Researcher: What is the target, and where does the binder sit?

Modeller: It is a DUF6265 family protein from Sphingomonas, possibly just one domain of it. A helical minibinder lies across several of its strands and neighbouring loops.

Researcher: The target sequence is: MIGRGIGYGIALAAGAIMLGGAAPGQEYEQEGTALPGWMAGDWCTAGPADNRTCEHWSRPAGGMMLGASHELRQGSTRSFEYMRIVMENGVPVFSAQLNGRPPTAFKGAADGAGIRFVNEGHDYPQQVRYWREGDELVAEIALKDGTKPNRWRFVRQPR

The starting binder is: MKSKVELSLEKILELVESSENPLEKYLKVLEALDELADNNMDDEKFTRSIYYSAIYLYNKIYDFVEEGVDPEKQDEFLESVKEDIEDMIEKVRR

The two are predicted to dock like this:
Amino acid sequence: MIGRGIGYGIALAAGAIMLGGAAPGQEYEQEGTALPGWMAGDWCTAGPADNRTCEHWSRPAGGMMLGASHELRQGSTRSFEYMRIVMENGVPVFSAQLNGRPPTAFKGAADGAGIRFVNEGHDYPQQVRYWREGDELVAEIALKDGTKPNRWRFVRQPR
Amino acid sequence: MKSKVELSLEKILELVESSENPLEKYLKVLEALDELADNNMDDEKFTRSIYYSAIYLYNKIYDFVEEGVDPEKQDEFLESVKEDIEDMIEKVRR
């Protein structure tokens, strides 16, 4: 079946007004940044169930959080990501394996009340940010200077 | 020999540069970007280097269309779209 991009774009653009909201404040560097337990849960973008992205994050345990992302397009899987956040020498490290490919790793630091993961050597994205806005989880990817941002706005799902 | 991804991106660039009605053009570009993703998620170079850039471009175009394809912003927007596609082509050629 030829792809129906409109459905895909609507799910991804659920936060078409992605600007605004309580972006994290001035970042400060701090050793021993904790694993972001506030990310734990089951989360989905708005839109119909057959045309949205959902993420799962486990609670912190054993110095690790396990994650998975699953993108549906008109009932079919477009992509999935296996993810983890692992404490390495006091630094949380985010790793993502898009469709099970070798991981790309990003080093984390506190970002106001959220967290920012950076890999300056990657083409795009060079940073991944997560934060909460009320009951929602926001994920953003961008270049390291914050340009070319792309955001997903996730609503917590029942258990 | 050009990869499937490079050929697809070149066709998208040609579509962007066409003189078609802007709304129809951008809707076709959105469809082409969606097909690019659907057809290449098993390509390592695509998933590593291109996919998230293509998603960024898709969402940017989608927002512009949703805002009504503002004629006062069309020249600047079109140039930004061309630059994004040219950047992806350069990454594929590496």
């Amino acid at each position: 079946m030829i792809g129906r991009g409109i459905g895909y774009g609507i799910a991804l653009a659920a936060g078409a007004i992605m600007l605004g909201g309580a972006a994290p404040g001035q970042e400060y560097e701090q050793e021993g940044t904790a694993l972001p337990g506030w990310m734990a849960g089951d989360w989905c973008t708005a839109g119909p169930a057959d045309n949205r992205t959902c993420e799962h994050w486990s609670r912190p345990a054993g110095g690790m959080m396990l994650g998975a992302s699953h993108e549906l397009r008109q009932g079919s899987t477009r992509s999935f990501e296996y993810m983890r956040i692992v404490m390495e020498n006091g630094v949380p490290v985010f790793s993502a394996q898009l469709n099970g490919r070798p991981p790309t790793a990003f080093k984390g630091a506190a970002d106001g009340a959220g967290i920012r993961f950076v890999n300056e050597g990657h083409d795009y994205p060079q940073q991944v940010r997560y934060w909460r806005e009320g009951d929602e989880l926001v994920a953003e990817i961008a270049l390291k200077d914050g340009t070319k941002p792309n955001r997903w706005r996730f609503v917590r799902q029942p258990r | 020999m050009k990869s499937k991804v490079e050929l697809s991106l070149e066709k998208i660039l040609e579509l962007v540069e066409s003189s078609e009605n802007p709304l129809e053009k951008y809707l076709k570009v959105l469809e082409a970007l969606d097909e690019l993703a659907d057809n290449n998620m098993d390509d390592e170079k695509f998933t590593r280097s291109i996919y998230y850039s293509a998603i960024y471009l898709y969402n940017k175009i989608y927002d512009f269309v949703e805002e009504g394809v503002d004629p006062e912003k069309q020249d600047e927007f079109l140039e930004s779209v061309k630059e994004d596609i040219e950047d992806m082509i350069e990454k594929v050629r590496r």

How do they meet?

Modeller: The binder's helix 3 lays tyrosines on the target's Leu98, Tyr124 and Pro125, while aspartates in helices 2 and 4 pair with the target's Arg73, Arg78 and Lys148. All structures and binding effects here, however believable, are computed rather than measured. Each design is compared with the baseline, the best so far.

Researcher: The binder's loop residue Met41 rests against the target's Leu98. What does M41L do?

Modeller: Computed binding holds level. Leu41 leans on the target's Arg78 instead, and its backbone hydrogen-bonds to Arg101, apparently an even trade.

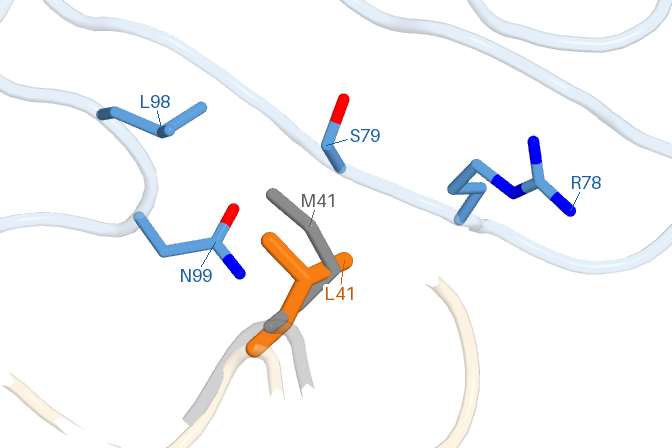
M41L near the target's Arg78 and Leu98, with the old side chain gray, the new one orange and target residues blue. In every panel, a dashed line is a polar contact in that particular model; a bond that most other predictions lack is treated as absent in the text.

Researcher: Tyr52, in binder helix 3, hydrogen-bonds to the target's Glu81 and sits against Leu98, Tyr124, Pro125 and Ile141. How does Y52F fare?

Modeller: It ties with the baseline in silico. Phenylalanine loses the hydrogen bond but keeps the packing, suggesting that the ring matters more than the hydroxyl.

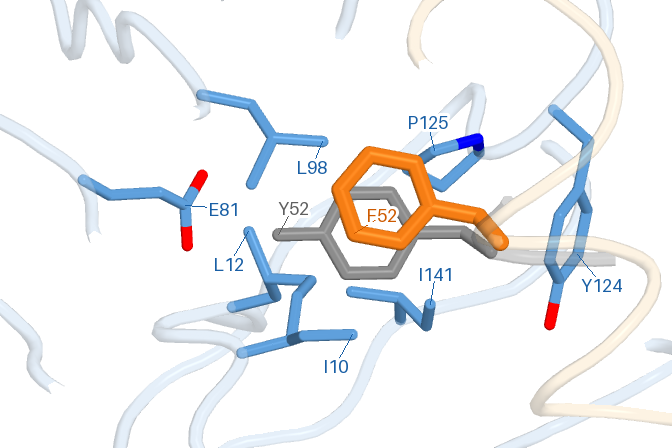
Y52F among the target's Glu81, Leu98, Tyr124, Pro125 and Ile141.

Researcher: Its neighbour Ser53 only grazes the target's Tyr124. What about S53A?

Modeller: It underperforms badly in silico, and no reliable bound arrangement emerges. So faint a contact doesn't explain this. The hydroxyl might support the binder's own structure, but that is a guess.

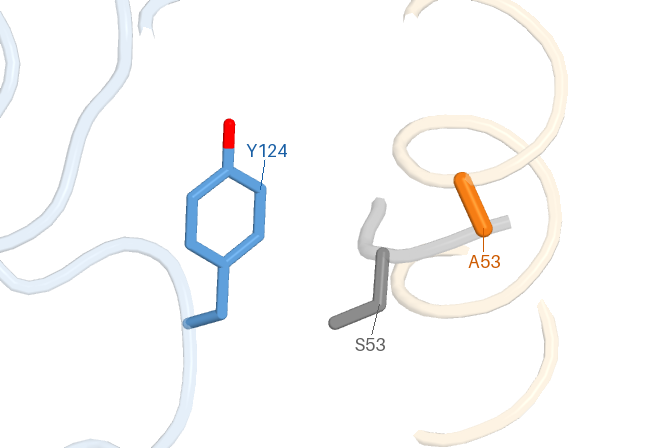
S53A, overlaid on the earlier design's pose, beside the target's Tyr124.

Researcher: Further along helix 3, Tyr62 has no lasting contact with the target. And Y62L?

Modeller: Computed binding is essentially unchanged. Leucine just brushes the target's Gly3 and Arg4. A salt bridge also appears between the binder's Arg94 and the target's Asp123, without evident benefit.

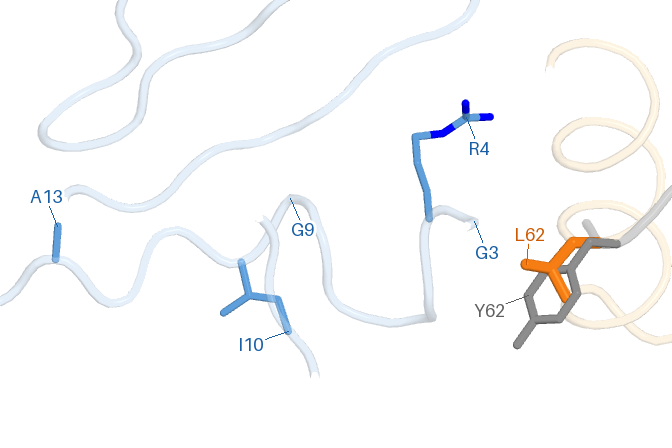
Y62L near the target's Gly3 and Arg4.

Researcher: Ala37, in binder helix 2, lies against the target's Arg78. What happens with A37S?

Modeller: The mutation is computed to be neutral. Serine keeps that contact, so either small side chain seems to fit.

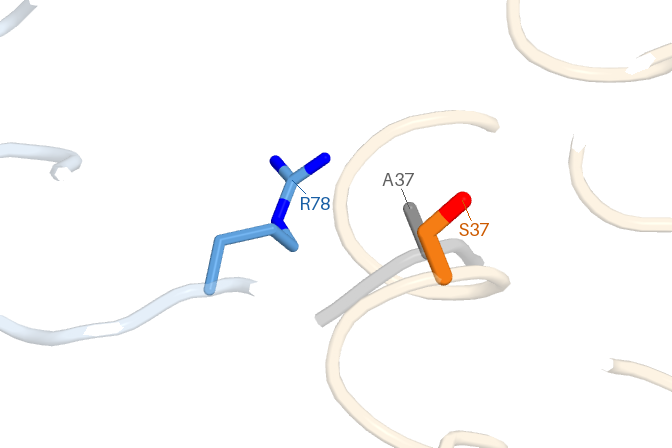
A37S beside the target's Arg78.

Researcher: In binder helix 4, Lys91 rests on the target's Asp123. What does K91I give?

Modeller: Computed binding goes up, making this the new baseline. Isoleucine still lies against Asp123. Lysine had no salt bridge there, so a compact nonpolar group may supply the packing with less cost in shedding water. Elsewhere, the binder's Met41 and Arg48 gain backbone hydrogen bonds with the target's Arg101 and His122, respectively. The Arg94 salt bridge appears too, though it brought no gain earlier.

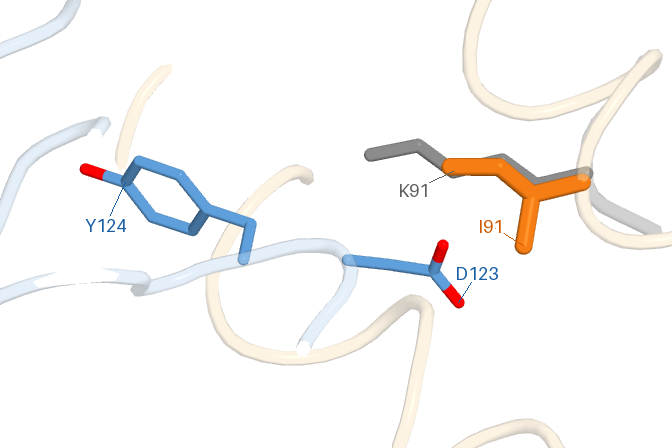
K91I beside the target's Asp123 and Tyr124.

Researcher: Ile55, in binder helix 3, has only glancing contact with the target's Arg78 and Asn150. How does I55D compare?

Modeller: It outperforms the baseline in silico and is carried forward with K91I. Aspartate hydrogen-bonds to the target's Asn150 and meets Ile6. It probably helps by engaging a surface that isoleucine hardly reached.

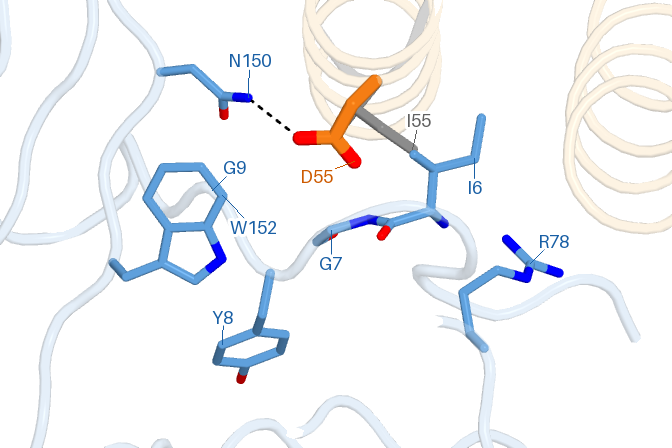
I55D with the target's Ile6, Arg78, Asn150 and Trp152.

Researcher: Leu27, in binder helix 2, makes no consistent target contact. What about L27K?

Modeller: Nothing much changes in silico. Lysine finds no partner either, so its charge presumably has little to act on.

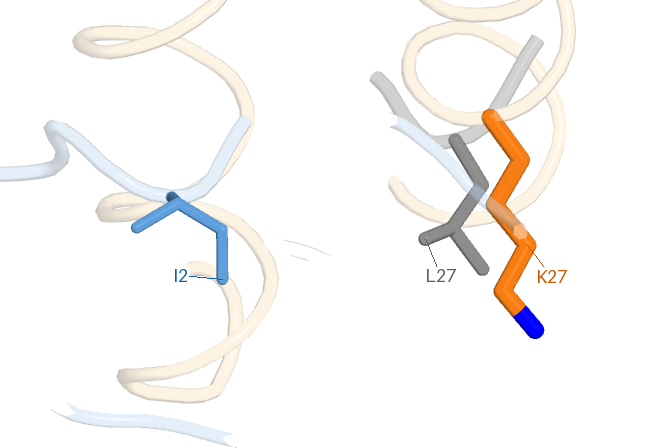
L27K with the target's Ile2.

Researcher: The binder's Asp55 has that bond to the target's Asn150 and the contact with Ile6. What does D55M do?

Modeller: Computed binding stays about the same, and Asp55 remains. Methionine lies against the target's Tyr8, Asn150 and Trp152. Packing apparently substitutes for the hydrogen bond, so engaging this patch seems to count for more than carrying a charge.

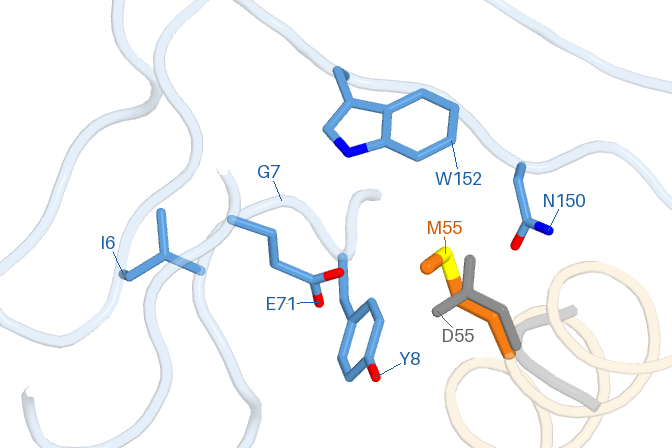
D55M among the target's Ile6, Tyr8, Asn150 and Trp152.

Researcher: Arg48, in binder helix 3, skims the target's Pro103, Thr104 and His122. And R48N?

Modeller: It matches the baseline in silico. Asparagine makes similarly faint contacts, with the target's Arg101, Pro102 and His122. Neither polar side chain appears to contribute much.

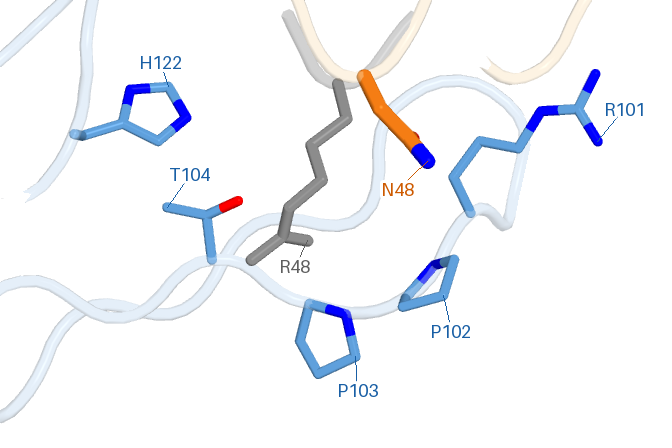
R48N near the target's Arg101, Pro102, Thr104 and His122.

Researcher: The binder's loop residue Glu44 now rests on the target's Pro102. How does E44Y fare?

Modeller: It is computed to be neither favorable nor unfavorable. Tyrosine covers the target's Arg101 as well as Pro102, but the binder also shifts position, making the ring's own contribution hard to judge.

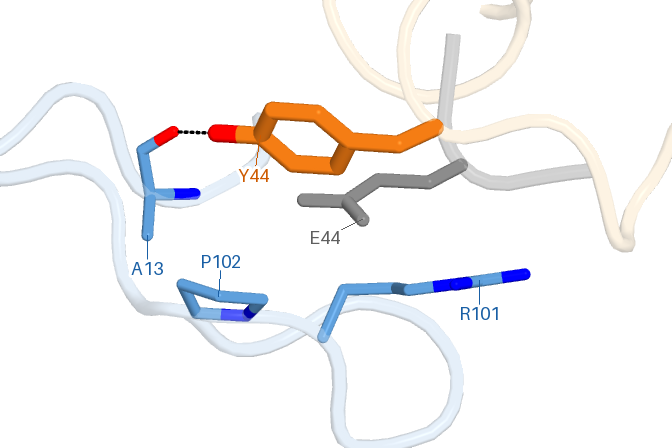
E44Y beside the target's Arg101 and Pro102.

Researcher: The binder's Ile91 sits against the target's Asp123. What happens with I91V?

Modeller: Computed binding holds steady, so isoleucine stays. Valine, also branched and nonpolar, keeps the contact, and the extra carbon seems dispensable.

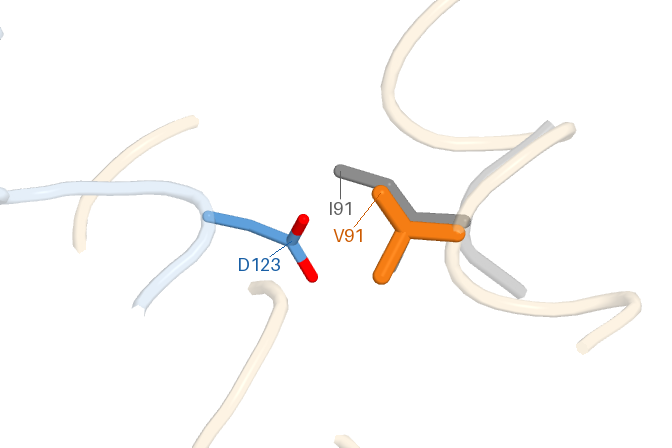
I91V beside the target's Asp123.

Researcher: Back to the binder's Leu27, with no regular partner on the target. What does L27F give?

Modeller: Another tie in silico. Phenylalanine makes no lasting contact either, which fits a position outside the interface.

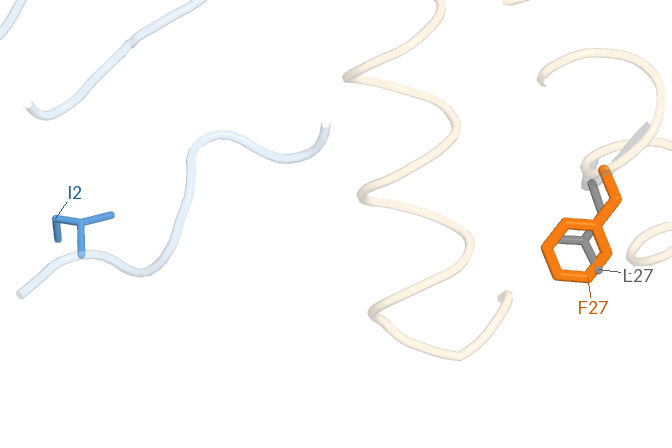
L27F with the target's Ile2.

Researcher: Glu31, also in helix 2, touches the target's Ile2. What about E31T?

Modeller: The effect is computed to be neutral. The shorter threonine loses that contact, which was probably worth little.

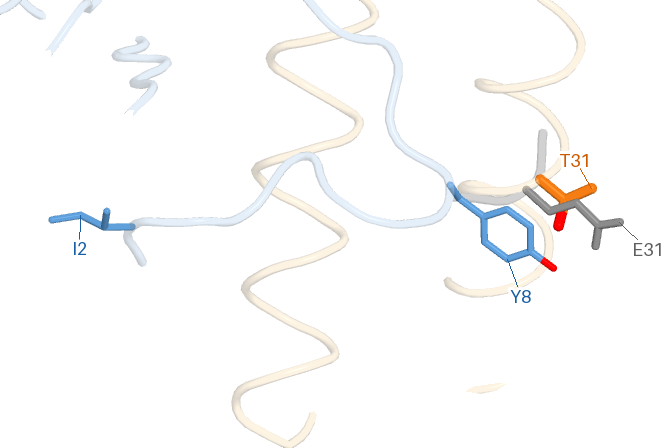
E31T near the target's Ile2 and Tyr8.

Researcher: How does I91H compare, given the binder isoleucine's packing against the target's Asp123?

Modeller: Computed binding goes down, so Ile91 is kept. Histidine both touches Asp123 and hydrogen-bonds to it, but that bond may not repay the cost of pulling polar groups from water. This fits isoleucine and valine doing better here than lysine or histidine.

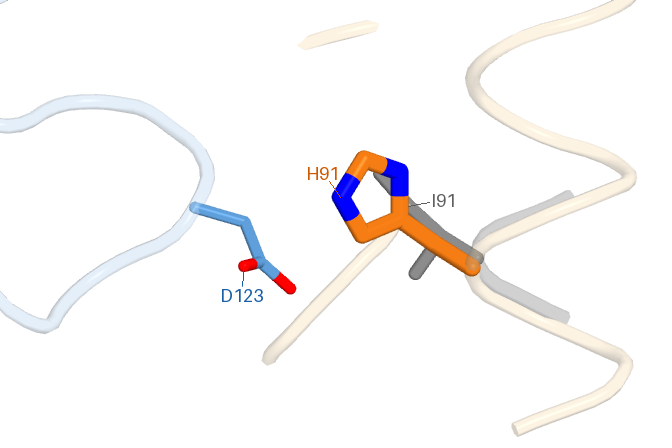
I91H beside the target's Asp123.

Researcher: The binder's Arg48 still lightly touches the target's Pro103, Thr104 and His122. What does R48L do?

Modeller: It is computed to be favorable and joins the baseline. Leucine settles against the target's Thr104, Phe106 and His122, likely covering a partly nonpolar patch that arginine and asparagine left unused. The nearby binder loop adjusts too, which may contribute: Met41 leaves the target's Leu98 for Thr77, Phe80 and Asn99, while Asp42 loses its backbone bond to Arg101.

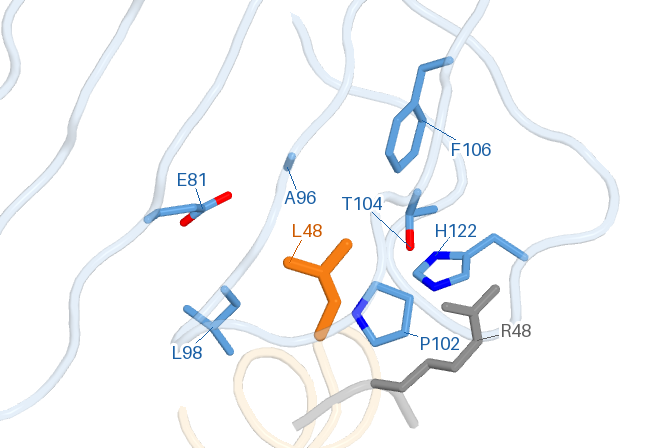
R48L among the target's Leu98, Thr104, Phe106 and His122.

Researcher: Which design is best overall?

Modeller: R48L/I55D/K91I, which far outperforms the start in silico and has a confidently predicted interface. Its sequence is: MKSKVELSLEKILELVESSENPLEKYLKVLEALDELADNNMDDEKFTLSIYYSADYLYNKIYDFVEEGVDPEKQDEFLESVKEDIEDMIEIVRR

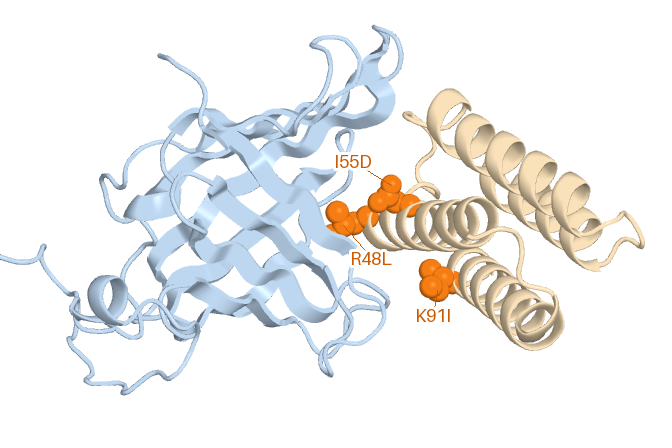
The final complex, with the target pale blue, the binder pale orange and side chains that differ from the start as orange spheres.

Researcher: So what does this target want from a binder?

Modeller: The predictions favor an interface centred on binder helix 3. Position 48 suits leucine, against the target's Thr104, Phe106 and His122. Position 52 does equally well with tyrosine or phenylalanine, against Tyr124, Pro125 and Ile141. Position 55 should engage the target's Asn150, through aspartate's hydrogen bond or methionine's packing. In helix 4, position 91 prefers isoleucine or valine against the target's Asp123.

The binder's Tyr51, Tyr56 and Asn59 also line the modelled interface, and Asp34, Asp38 and Asp84 pair with the target's basic residues, though no design tests their importance. Binder positions 27, 31, 37, 41, 44 and 62 tolerate the substitutions tried.

The predictions argue against lysine or histidine at 91, arginine or asparagine at 48, isoleucine at 55 and, most strongly, replacing the binder's Ser53 with alanine.